Shaping a nanobody against a lipocalin-like protein from Puia

The target, a lipocalin-like domain-containing protein from Puia, has this sequence: MLVICIAISCSKNNGNGNNNNNADSALIKTNLIVLSAWKYDTSGLDTNNSFTITQGGDTTVVPPCERDDSWTFASNNTGTVNTGTKHCTVGEAQTSSFTWSLSTDTKTLKASFNPVLQSGVTILKLDSTHFWVYRDSTYLGVNYRYIVELKH

The starting binder is a nanobody of 125 residues: QVQLVESGGGSVQAGGSLRLSCAASGYTLSLFSMGWFRQAPGKEREGVAALNLFFGVTYYADSVKGRFTVSLDNAKNTVYLQMNSLKPEDTALYYCAASRYISFRGLYDASYNYWGQGTQVTVSA

Here is the predicted structure of the unmutated complex.
Amino acid sequence: MLVICIAISCSKNNGNGNNNNNADSALIKTNLIVLSAWKYDTSGLDTNNSFTITQGGDTTVVPPCERDDSWTFASNNTGTVNTGTKHCTVGEAQTSSFTWSLSTDTKTLKASFNPVLQSGVTILKLDSTHFWVYRDSTYLGVNYRYIVELKH
Amino acid sequence: QVQLVESGGGSVQAGGSLRLSCAASGYTLSLFSMGWFRQAPGKEREGVAALNLFFGVTYYADSVKGRFTVSLDNAKNTVYLQMNSLKPEDTALYYCAASRYISFRGLYDASYNYWGQGTQVTVSA
């Protein structure tokens, strides 16, 4: 029986890392990511290393004009952002295209949509209904984790 | 409560340089982005350059890329716009802006909460 993790949370008790597990995980994660459009749900800061949003939430860390965006990923490593009904500036395009990739170990997502995504974010949770990512940063000497949670 | 004060505007001949400064005061929490916008007569205000302080990334409009540089002096809470190789089409009222949002769209005005009064830059042929 091929050991294929259907969920992102594969058992980590087996200490034999190799590239075959990464290839299987990449296929599973790609199929989840391209399943259907993802919409902004919420985002915020983890201030106590709990991997949960402890401060901010969607009303204080994301401008209103970005809260109705949706992302459609395609298996050919392209995608489209739809800006919804609210625009961040006059004349903003309704849709934009982007490219994306998973790292070899499938833990990092990169996308050409903006400079933050170009440098990468870590996948926190990915299944048929969740697409949660985070980026750690040290800002003014304080460590922060910025979490973004997407939904269908 | 947050106040932004621009300085460094003026008149210069094409090919010249100017450095704009924007001093931020009156805040107790970190601002996550600071940026520069400009508005020429009869035109919409447009984003020029921005610095996302939380992630350490910069954004530039295509029209200024390679000529303008945004930077921060964190000790002085001051953001700078170094403008080199200036052209007559750079003539505009330049605004400093700042945001408490952690935003992915650094050159869009709706992402910014606080605005300065502007400083005039005039570039003669």
């Amino acid at each position: 029986m091929l050991v294929i993790c259907i969920a992102i949370s594969c058992s980590k008790n087996n200490g034999n890392g190799n590239n075959n597990n990464n290839a299987d995980s990449a296929l599973i994660k790609t199929n989840l990511i391209v399943l259907s459009a993802w919409k902004y749900d919420t985002s915020g800061l983890d201030t106590n290393n709990s991997f949960t949003i402890t401060q901010g939430g969607d009303t204080t860390v994301v401008p209103p004009c970005e809260r109705d965006d949706s992302w459609t990923f395609a298996s050919n490593n392209t995608g489209t952002v739809n800006t919804g009904t609210k625009h961040c500036t006059v004349g903003e395009a309704q849709t934009s295209s982007f490219t994306w990739s998973l790292s070899t170990d499938t833990k990092t997502l990169k996308a050409s949509f903006n400079p933050v995504l170009q440098s990468g974010v870590t996948i926190l949770k990915l299944d048929s209904t969740h697409f949660w990512v985070y980026r750690d940063s040290t800002y003014l000497g304080v460590n922060y984790r910025y979490i973004v949670e997407l939904k269908h | 409560q947050v106040q932004l004060v621009e300085s460094g505007g003026g008149s210069v001949q094409a090919g010249g340089s100017l450095r704009l400064s924007c001093a931020a005061s009156g805040y107790t929490l970190s601002l996550f982005s600071m940026g520069w916008f400009r508005q020429a007569p009869g035109k919409e205000r447009e984003g020029v350059a921005a610095l996302n302080l939380f992630f350490g990334v910069t954004y530039y409009a295509d029209s200024v890329k390679g000529r303008f540089t945004v930077s921060l002096d964190n000790a002085k809470n001051t953001v700078y716009l170094q403008m080199n190789s200036l052209k007559p089409e750079d003539t505009a009222l330049y605004y400093c802006a700042a945001s408490r949002y952690i935003s992915f769209r650094g050159l869009y005005d709706a992402s910014y909460n606080y605005w300065g009064q502007g400083t005039q830059v005039t570039v003669s042929a």

Numbering runs sequentially along each chain, without an antibody scheme. The binder's CDR1 and CDR2 meet target strands carrying L45, R135, S137, Y139, Y144 and Y146, with P115 and V116 nearby. CDR3 follows the target's T60 to E66 stretch and reaches its D69, C88, T89 and E92. All structures and binding effects here are computed estimates that experiments would have to confirm.

Each variant adds binder mutations to the working design, the best so far.

1. The first variant is F54L+Y59E+I102R+F104L. F54 lies against target L45, S137, Y139, Y144 and Y146, Y59 against target P115, I102 against target L45 and Y146, and F104 against target N114, V116 and Y146. With these mutations, predicted association deteriorates sharply. L54 stops packing on the target's L45, S137 and Y139, E59 hardly reaches its P115, and CDR1 loses hold of its Y139. Thinner nonpolar packing probably contributes.

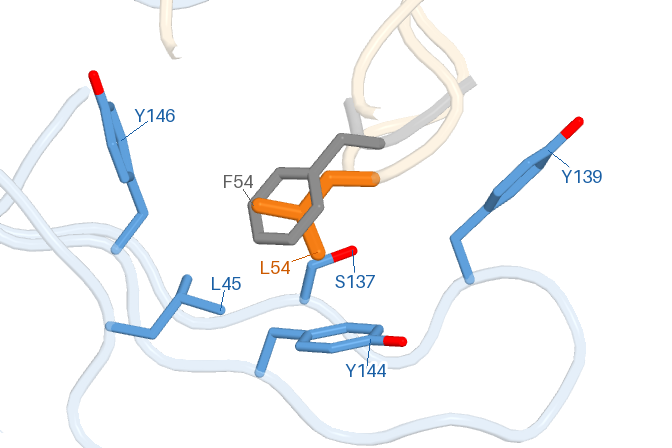
F54L beside target L45, S137, Y139, Y144 and Y146, with the old side chain gray, the new one orange and the target's residues blue. Throughout, dashed lines are the polar contacts of just the one model drawn; only those that persist from model to model count as bonds in the text.

2. In S103T+Y108K+D109P, S103 starts out touching target P63 and hydrogen bonding to target E66, Y108 rests on target C88 and T89, and D109 hydrogen bonds to that threonine. From what the model says, the set likely diminishes binding. T103 and K108 keep their predecessors' contacts, but P109 only leans on target T89. The missing hydrogen bond, or proline's backbone constraint, may be the cost.

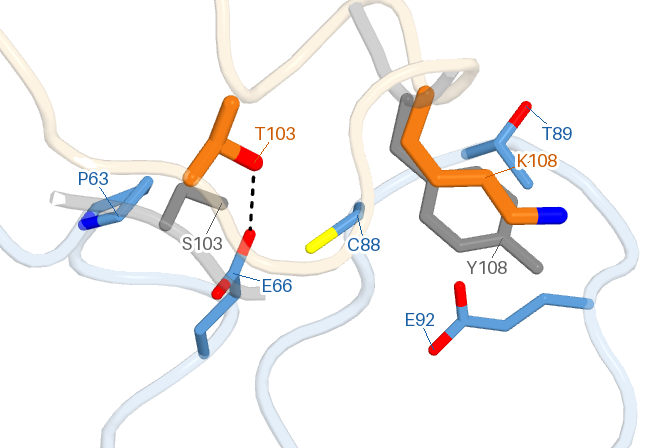
Y108K and S103T with target P63, E66, C88, T89 and E92.

3. Next comes L31F+Y59W+Y101L+Y108R. The backbone of L31 bonds to target Y139, Y59 contacts target P115, Y101 spans target T60 through P64, and Y108 covers target C88 and T89. Once this variant is considered, binding is expected to decrease. F31 and W59 preserve their contacts, while L101 misses target P64, and both R108 and D109 lose target T89. Reduced CDR3 coverage is a plausible cause.

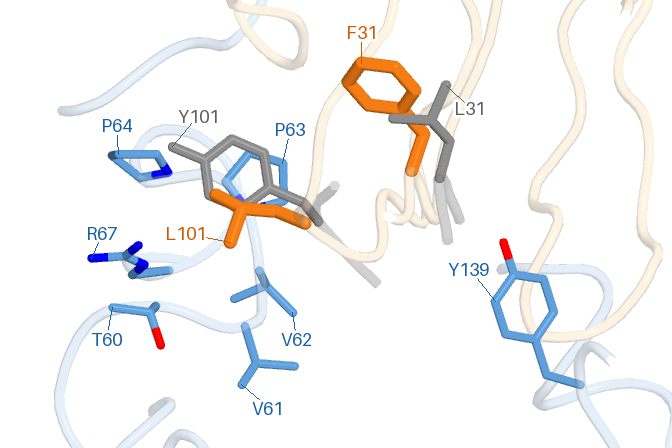
Y101L and L31F with target T60 through P64, R67 and Y139.

4. L29S+F104L+R105K alters L29, which has no steady contact, F104, which sits on target N114, V116 and Y146, and R105, which forms salt bridges with target D69 and E92. The predicted takeaway is that binding improves, and this becomes the working design. S29 grazes target Y139 and L140, L104 gives up target Y146, and K105 keeps both salt bridges. Lysine appears to suit this acidic patch, but the contacts do not explain the gain.

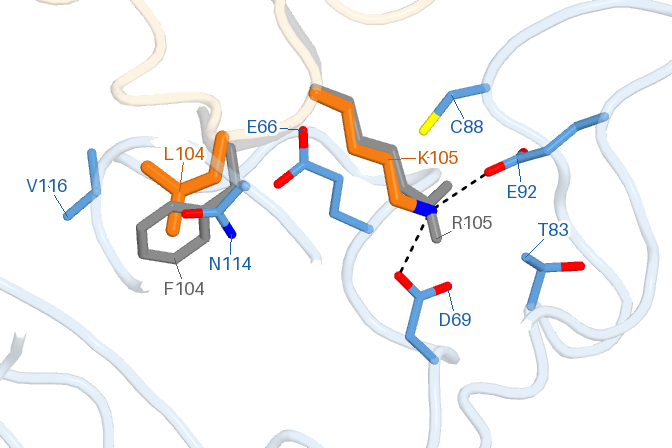
R105K and F104L near target E66, D69, E92, N114 and V116.

5. L53Y+L104E+Y108K replaces L53, against target Y139, L104, against target N114 and V116, and Y108, against target C88, T89 and now E92. With this trio, modelled association weakens. Y53 keeps its partner, E104 hydrogen bonds to target N114 but leaves target V116, and K108 retains only target C88. D109 loses its bond too. A carboxylate is probably a poor neighbor for the target's valine.

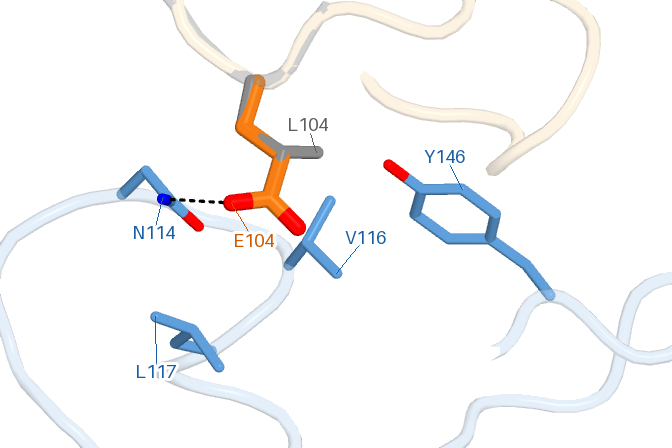
L104E with target N114, V116, L117 and Y146.

6. S103T+K105R+A110G involves S103, bonded to target E66, K105, paired with target D69 and E92, and A110, which packs on target C65 and C88 and shares a backbone hydrogen bond with the latter. According to the model, binding is likely about unchanged, so the working design stays. T103 and R105 preserve the polar contacts, and G110 keeps the backbone bond without the packing. These conservative swaps seem tolerated together.

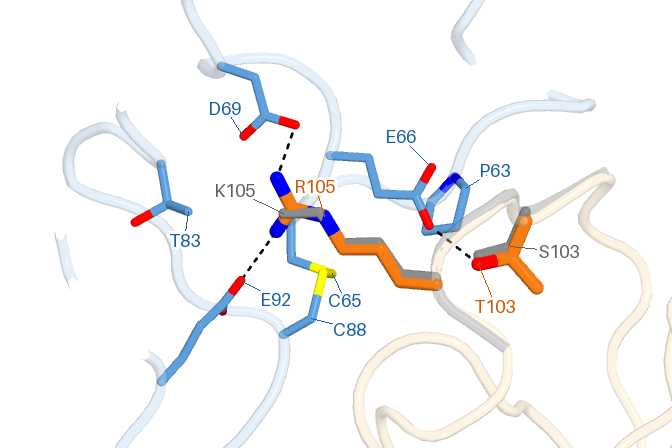
K105R and S103T near target P63, E66, D69, C88 and E92.

7. In L31V+F54E+V57N+I102E, the outgoing L31 bonds to target Y139, F54 lies on the target's strands, V57 touches target P115 and V116, and I102 meets target V61 and Y146. Binding is expected to fall far below that of the working design. The model cannot place this binder reliably, so its contacts are unknown. Burying two carboxylates against largely nonpolar surface would presumably be costly.

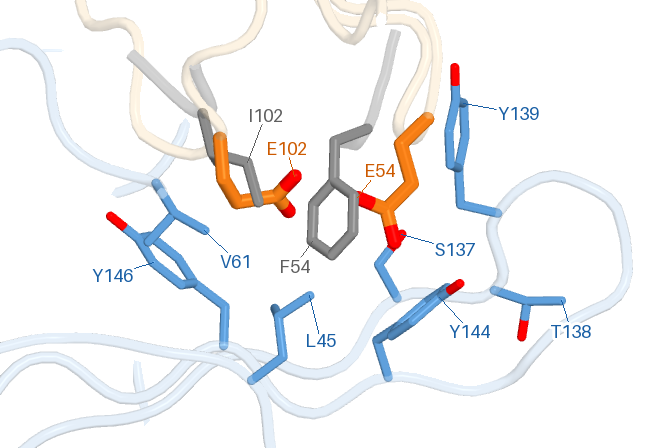
F54E and I102E laid onto the earlier pose, near target L45, V61, Y139, Y144 and Y146.

8. L53F+F55I+T58V changes L53, on target Y139, F55, on target V116, R135, S137 and Y146, and T58, which brushes target P115. The computed takeaway is that binding deteriorates. F53 keeps its contact, V58 has no steady one, and I55 reaches only the target's V116 and R135. A branched aliphatic side chain probably covers less of this surface than a flat ring.

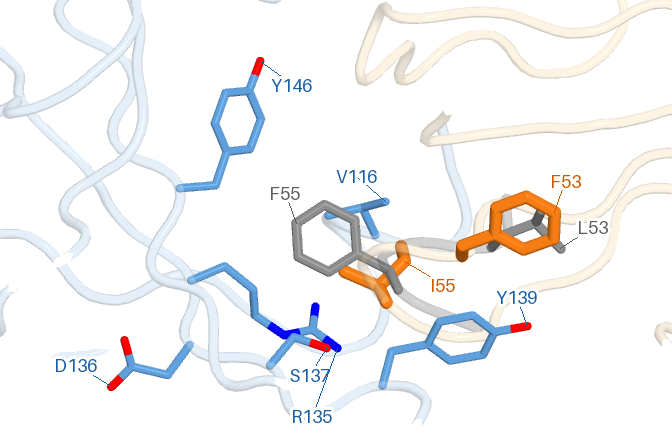
F55I and L53F near target V116, R135, S137, Y139 and Y146.

9. S29V+S103D+Y108K+D109N takes in S29, at the fringe of target Y139 and L140, S103 and D109, bonded to target E66 and T89 respectively, and Y108, on target C88, T89 and E92. With these changes, association seems to decline in the model. K108 gains a salt bridge to target E92 and N109 keeps its bond, but D103 puts negative charge beside target E66. Repulsion replacing a hydrogen bond is the likeliest explanation.

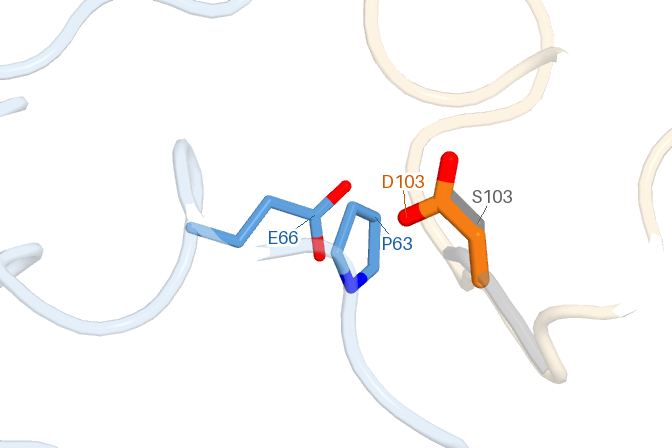
S103D with target P63 and E66.

10. F55S+Y101R+K105R+Y108L replaces F55 by target V116 and Y146, Y101 along target V61 through P64, K105 between target D69 and E92, and Y108 over target C88 and T89. The model suggests greatly diminished binding and finds no trustworthy pose. Arginine has served at 105 before, so suspicion falls on removing three aromatic rings at once.

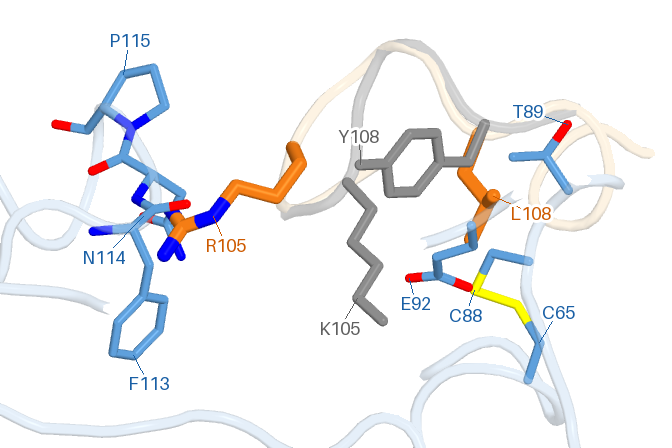
K105R and Y108L laid onto the earlier pose, near target C65, C88, T89, E92 and N114.

11. In S103T+Y108K+A110G+N113Q, S103 begins bonded to target E66, Y108 and A110 both pack around target C88, and N113 has no steady partner. Once this variant is considered, binding is expected to increase, and it becomes the working design. T103 and G110 keep their hydrogen bonds, K108 rests on target C88 and T89, and Q113 stays clear. The backbone of L104 gains a bond to target E66, though some packing is lost elsewhere. The loop may settle better as a whole; Y108K, also present in three weaker variants, cannot take the credit alone.

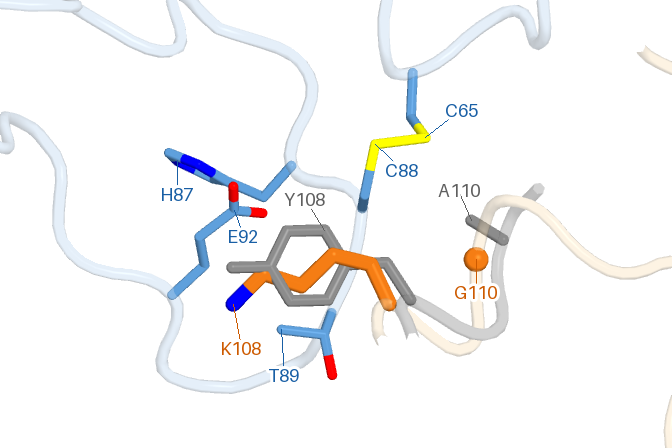
Y108K and A110G with target C65, H87, C88, T89 and E92.

12. L53W+Y101H+S111N concerns L53, now only skimming target Y139, Y101, across target T60 through P64, and S111, which touches target P63 and bonds to target E66. The predicted takeaway is a steep loss of binding. W53 bonds to target Y139, H101 bonds to the backbone of target T59, and N111 keeps the bond to target E66. Yet H101 packs only on target T60 and P63, suggesting that extra hydrogen bonds do not repay the lost coverage.

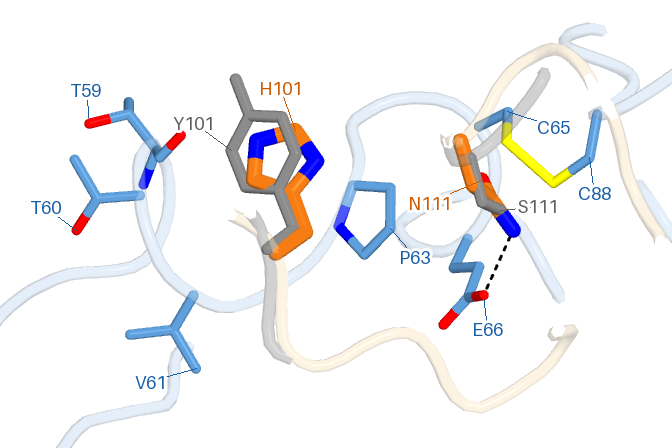
Y101H and S111N near target T59, T60, P63, E66 and C88.

13. S29K+F55Y+T58N+S111A alters two marginal contacts, S29 by target Y139 and T58 by target P115, along with F55, on target V116, R135, S137 and Y146, and S111, bonded to target E66. With this set, computed association deteriorates. Y55 retains all four partners, N58 stays marginal, K29 has no steady contact, and A111 cannot make serine's bond. The contacts do not single out a cause.

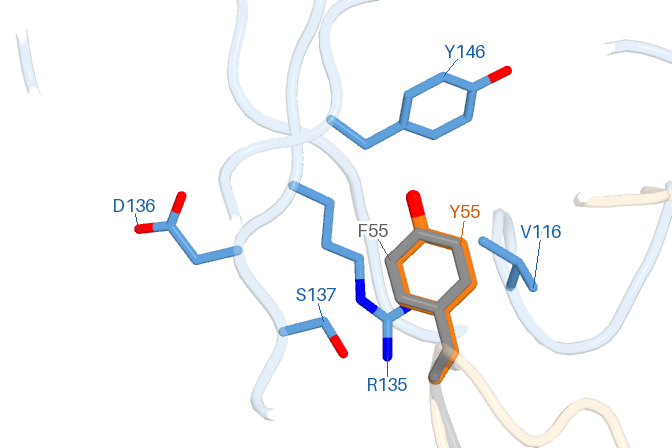
F55Y with target V116, R135, D136, S137 and Y146.

14. F54V+T58I+Y101I+D109S replaces F54 on the target's strands, T58 near target P115, Y101 along target T60 through P64, and D109, bonded to target T89. From what the model says, binding likely drops severely, and no dependable pose emerges. Valine and isoleucine are hydrophobic, but probably too compact to stand in for the two rings.

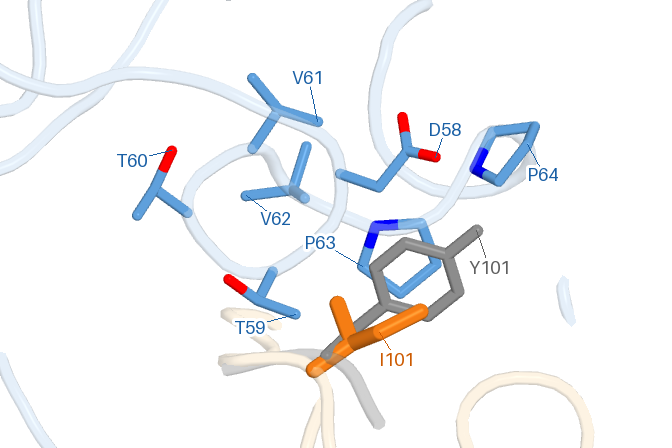
Y101I with target D58 through P64.

15. Y101R+I102K changes neighbors: Y101 covers target T60 through P64, while I102 packs on target Y146 and pairs its backbone with target V61. Binding is expected to decrease relative to the working design. The pose shifts, R101 touches only target T60, and K102 forms a salt bridge with target D58 but loses the backbone pairing. F54 slips off target Y139. The new charge pair apparently cannot compensate for the original fit.

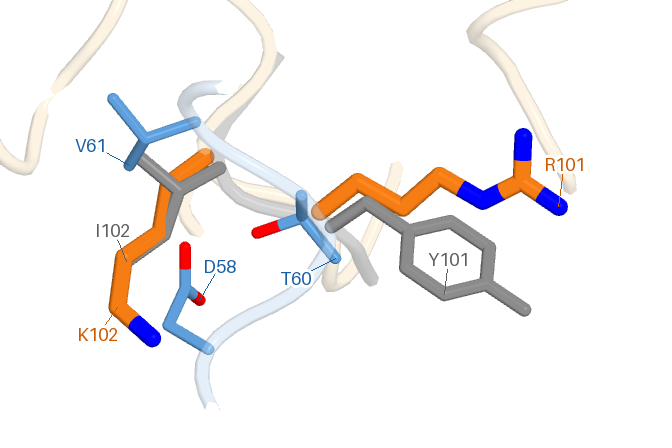
Y101R and I102K with target D58, T60 and V61, the old binder laid onto the new pose.

16. In F54I+Y101Q+G110E, F54 starts on target L45, S137, Y139 and Y144, Y101 on target T60 through P64, and G110 backbone-bonded to target C88. The modelled takeaway is that binding deteriorates greatly. I54 packs only on target Y144, Q101 and E110 make glancing contacts, and the bonds to target C88 and T89 disappear. Weakening three separate footholds probably accounts for the size of the loss.

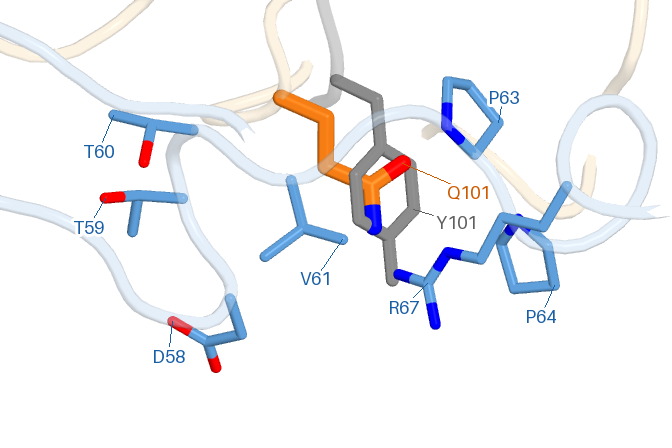
Y101Q with target D58, T59, T60, V61, P63, P64 and R67.

17. G106P+S111A changes G106, which has no steady contact, and S111, which touches target P63 and bonds to target E66. With this pair, predicted association improves, and both mutations are kept. P106 just reaches target N114, and A111 sits lightly near target P63, C65, E66 and C88. Y59 gains a bond to target N114, and L53 and F54 regain target Y139 and Y146 respectively, while L104 leaves target V116. Proline may stiffen CDR3 in a useful shape, though its effect is not isolated.

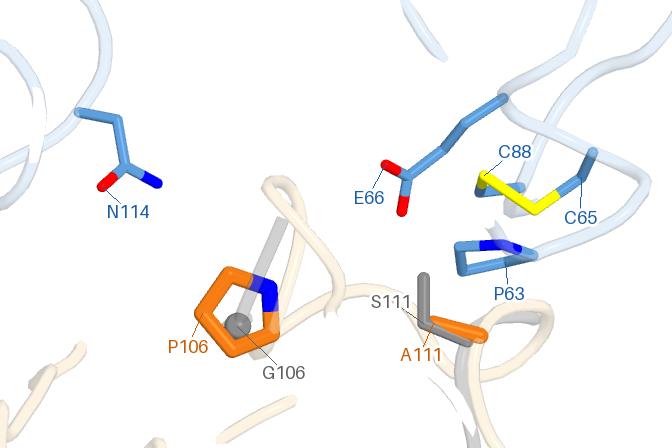
S111A and G106P with target P63, C65, E66, C88 and N114.

This last variant is the best overall, predicted to bind far better than the start, with a confidently modelled interface. It carries L29S+S103T+F104L+R105K+G106P+Y108K+A110G+S111A+N113Q.

Its sequence is: QVQLVESGGGSVQAGGSLRLSCAASGYTSSLFSMGWFRQAPGKEREGVAALNLFFGVTYYADSVKGRFTVSLDNAKNTVYLQMNSLKPEDTALYYCAASRYITLKPLKDGAYQYWGQGTQVTVSA

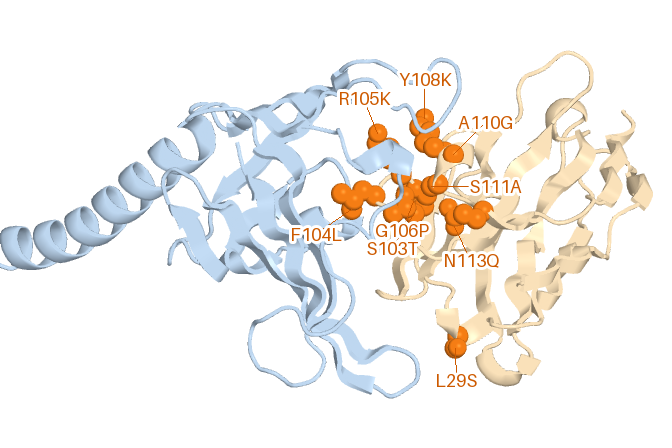
The final complex, target pale blue and binder pale orange, with side chains that differ from the start as orange spheres.

The predictions favor broad aromatic contacts: binder F54 on target L45, Y139, Y144 and Y146, binder F55 by target V116 and R135, and binder Y101 along target T60 through P64. Every variant replacing one of these fares worse, though always alongside other mutations. Binder I102 offers nonpolar packing on target Y146 and backbone pairing with target V61.

On the acidic side, the predictions favor a small hydroxyl side chain at binder 103 for target E66, a positive charge at 105 for target D69 and E92, a hydrogen bonding group at 109 for target T89, and a small residue at 110, its backbone bonded to target C88. The binder's hydroxyl at 111 appears dispensable. They argue against acids at binder 103 or 104, charges at 54, 101 or 102, larger rings at 53, and trading broad packing for an isolated polar contact.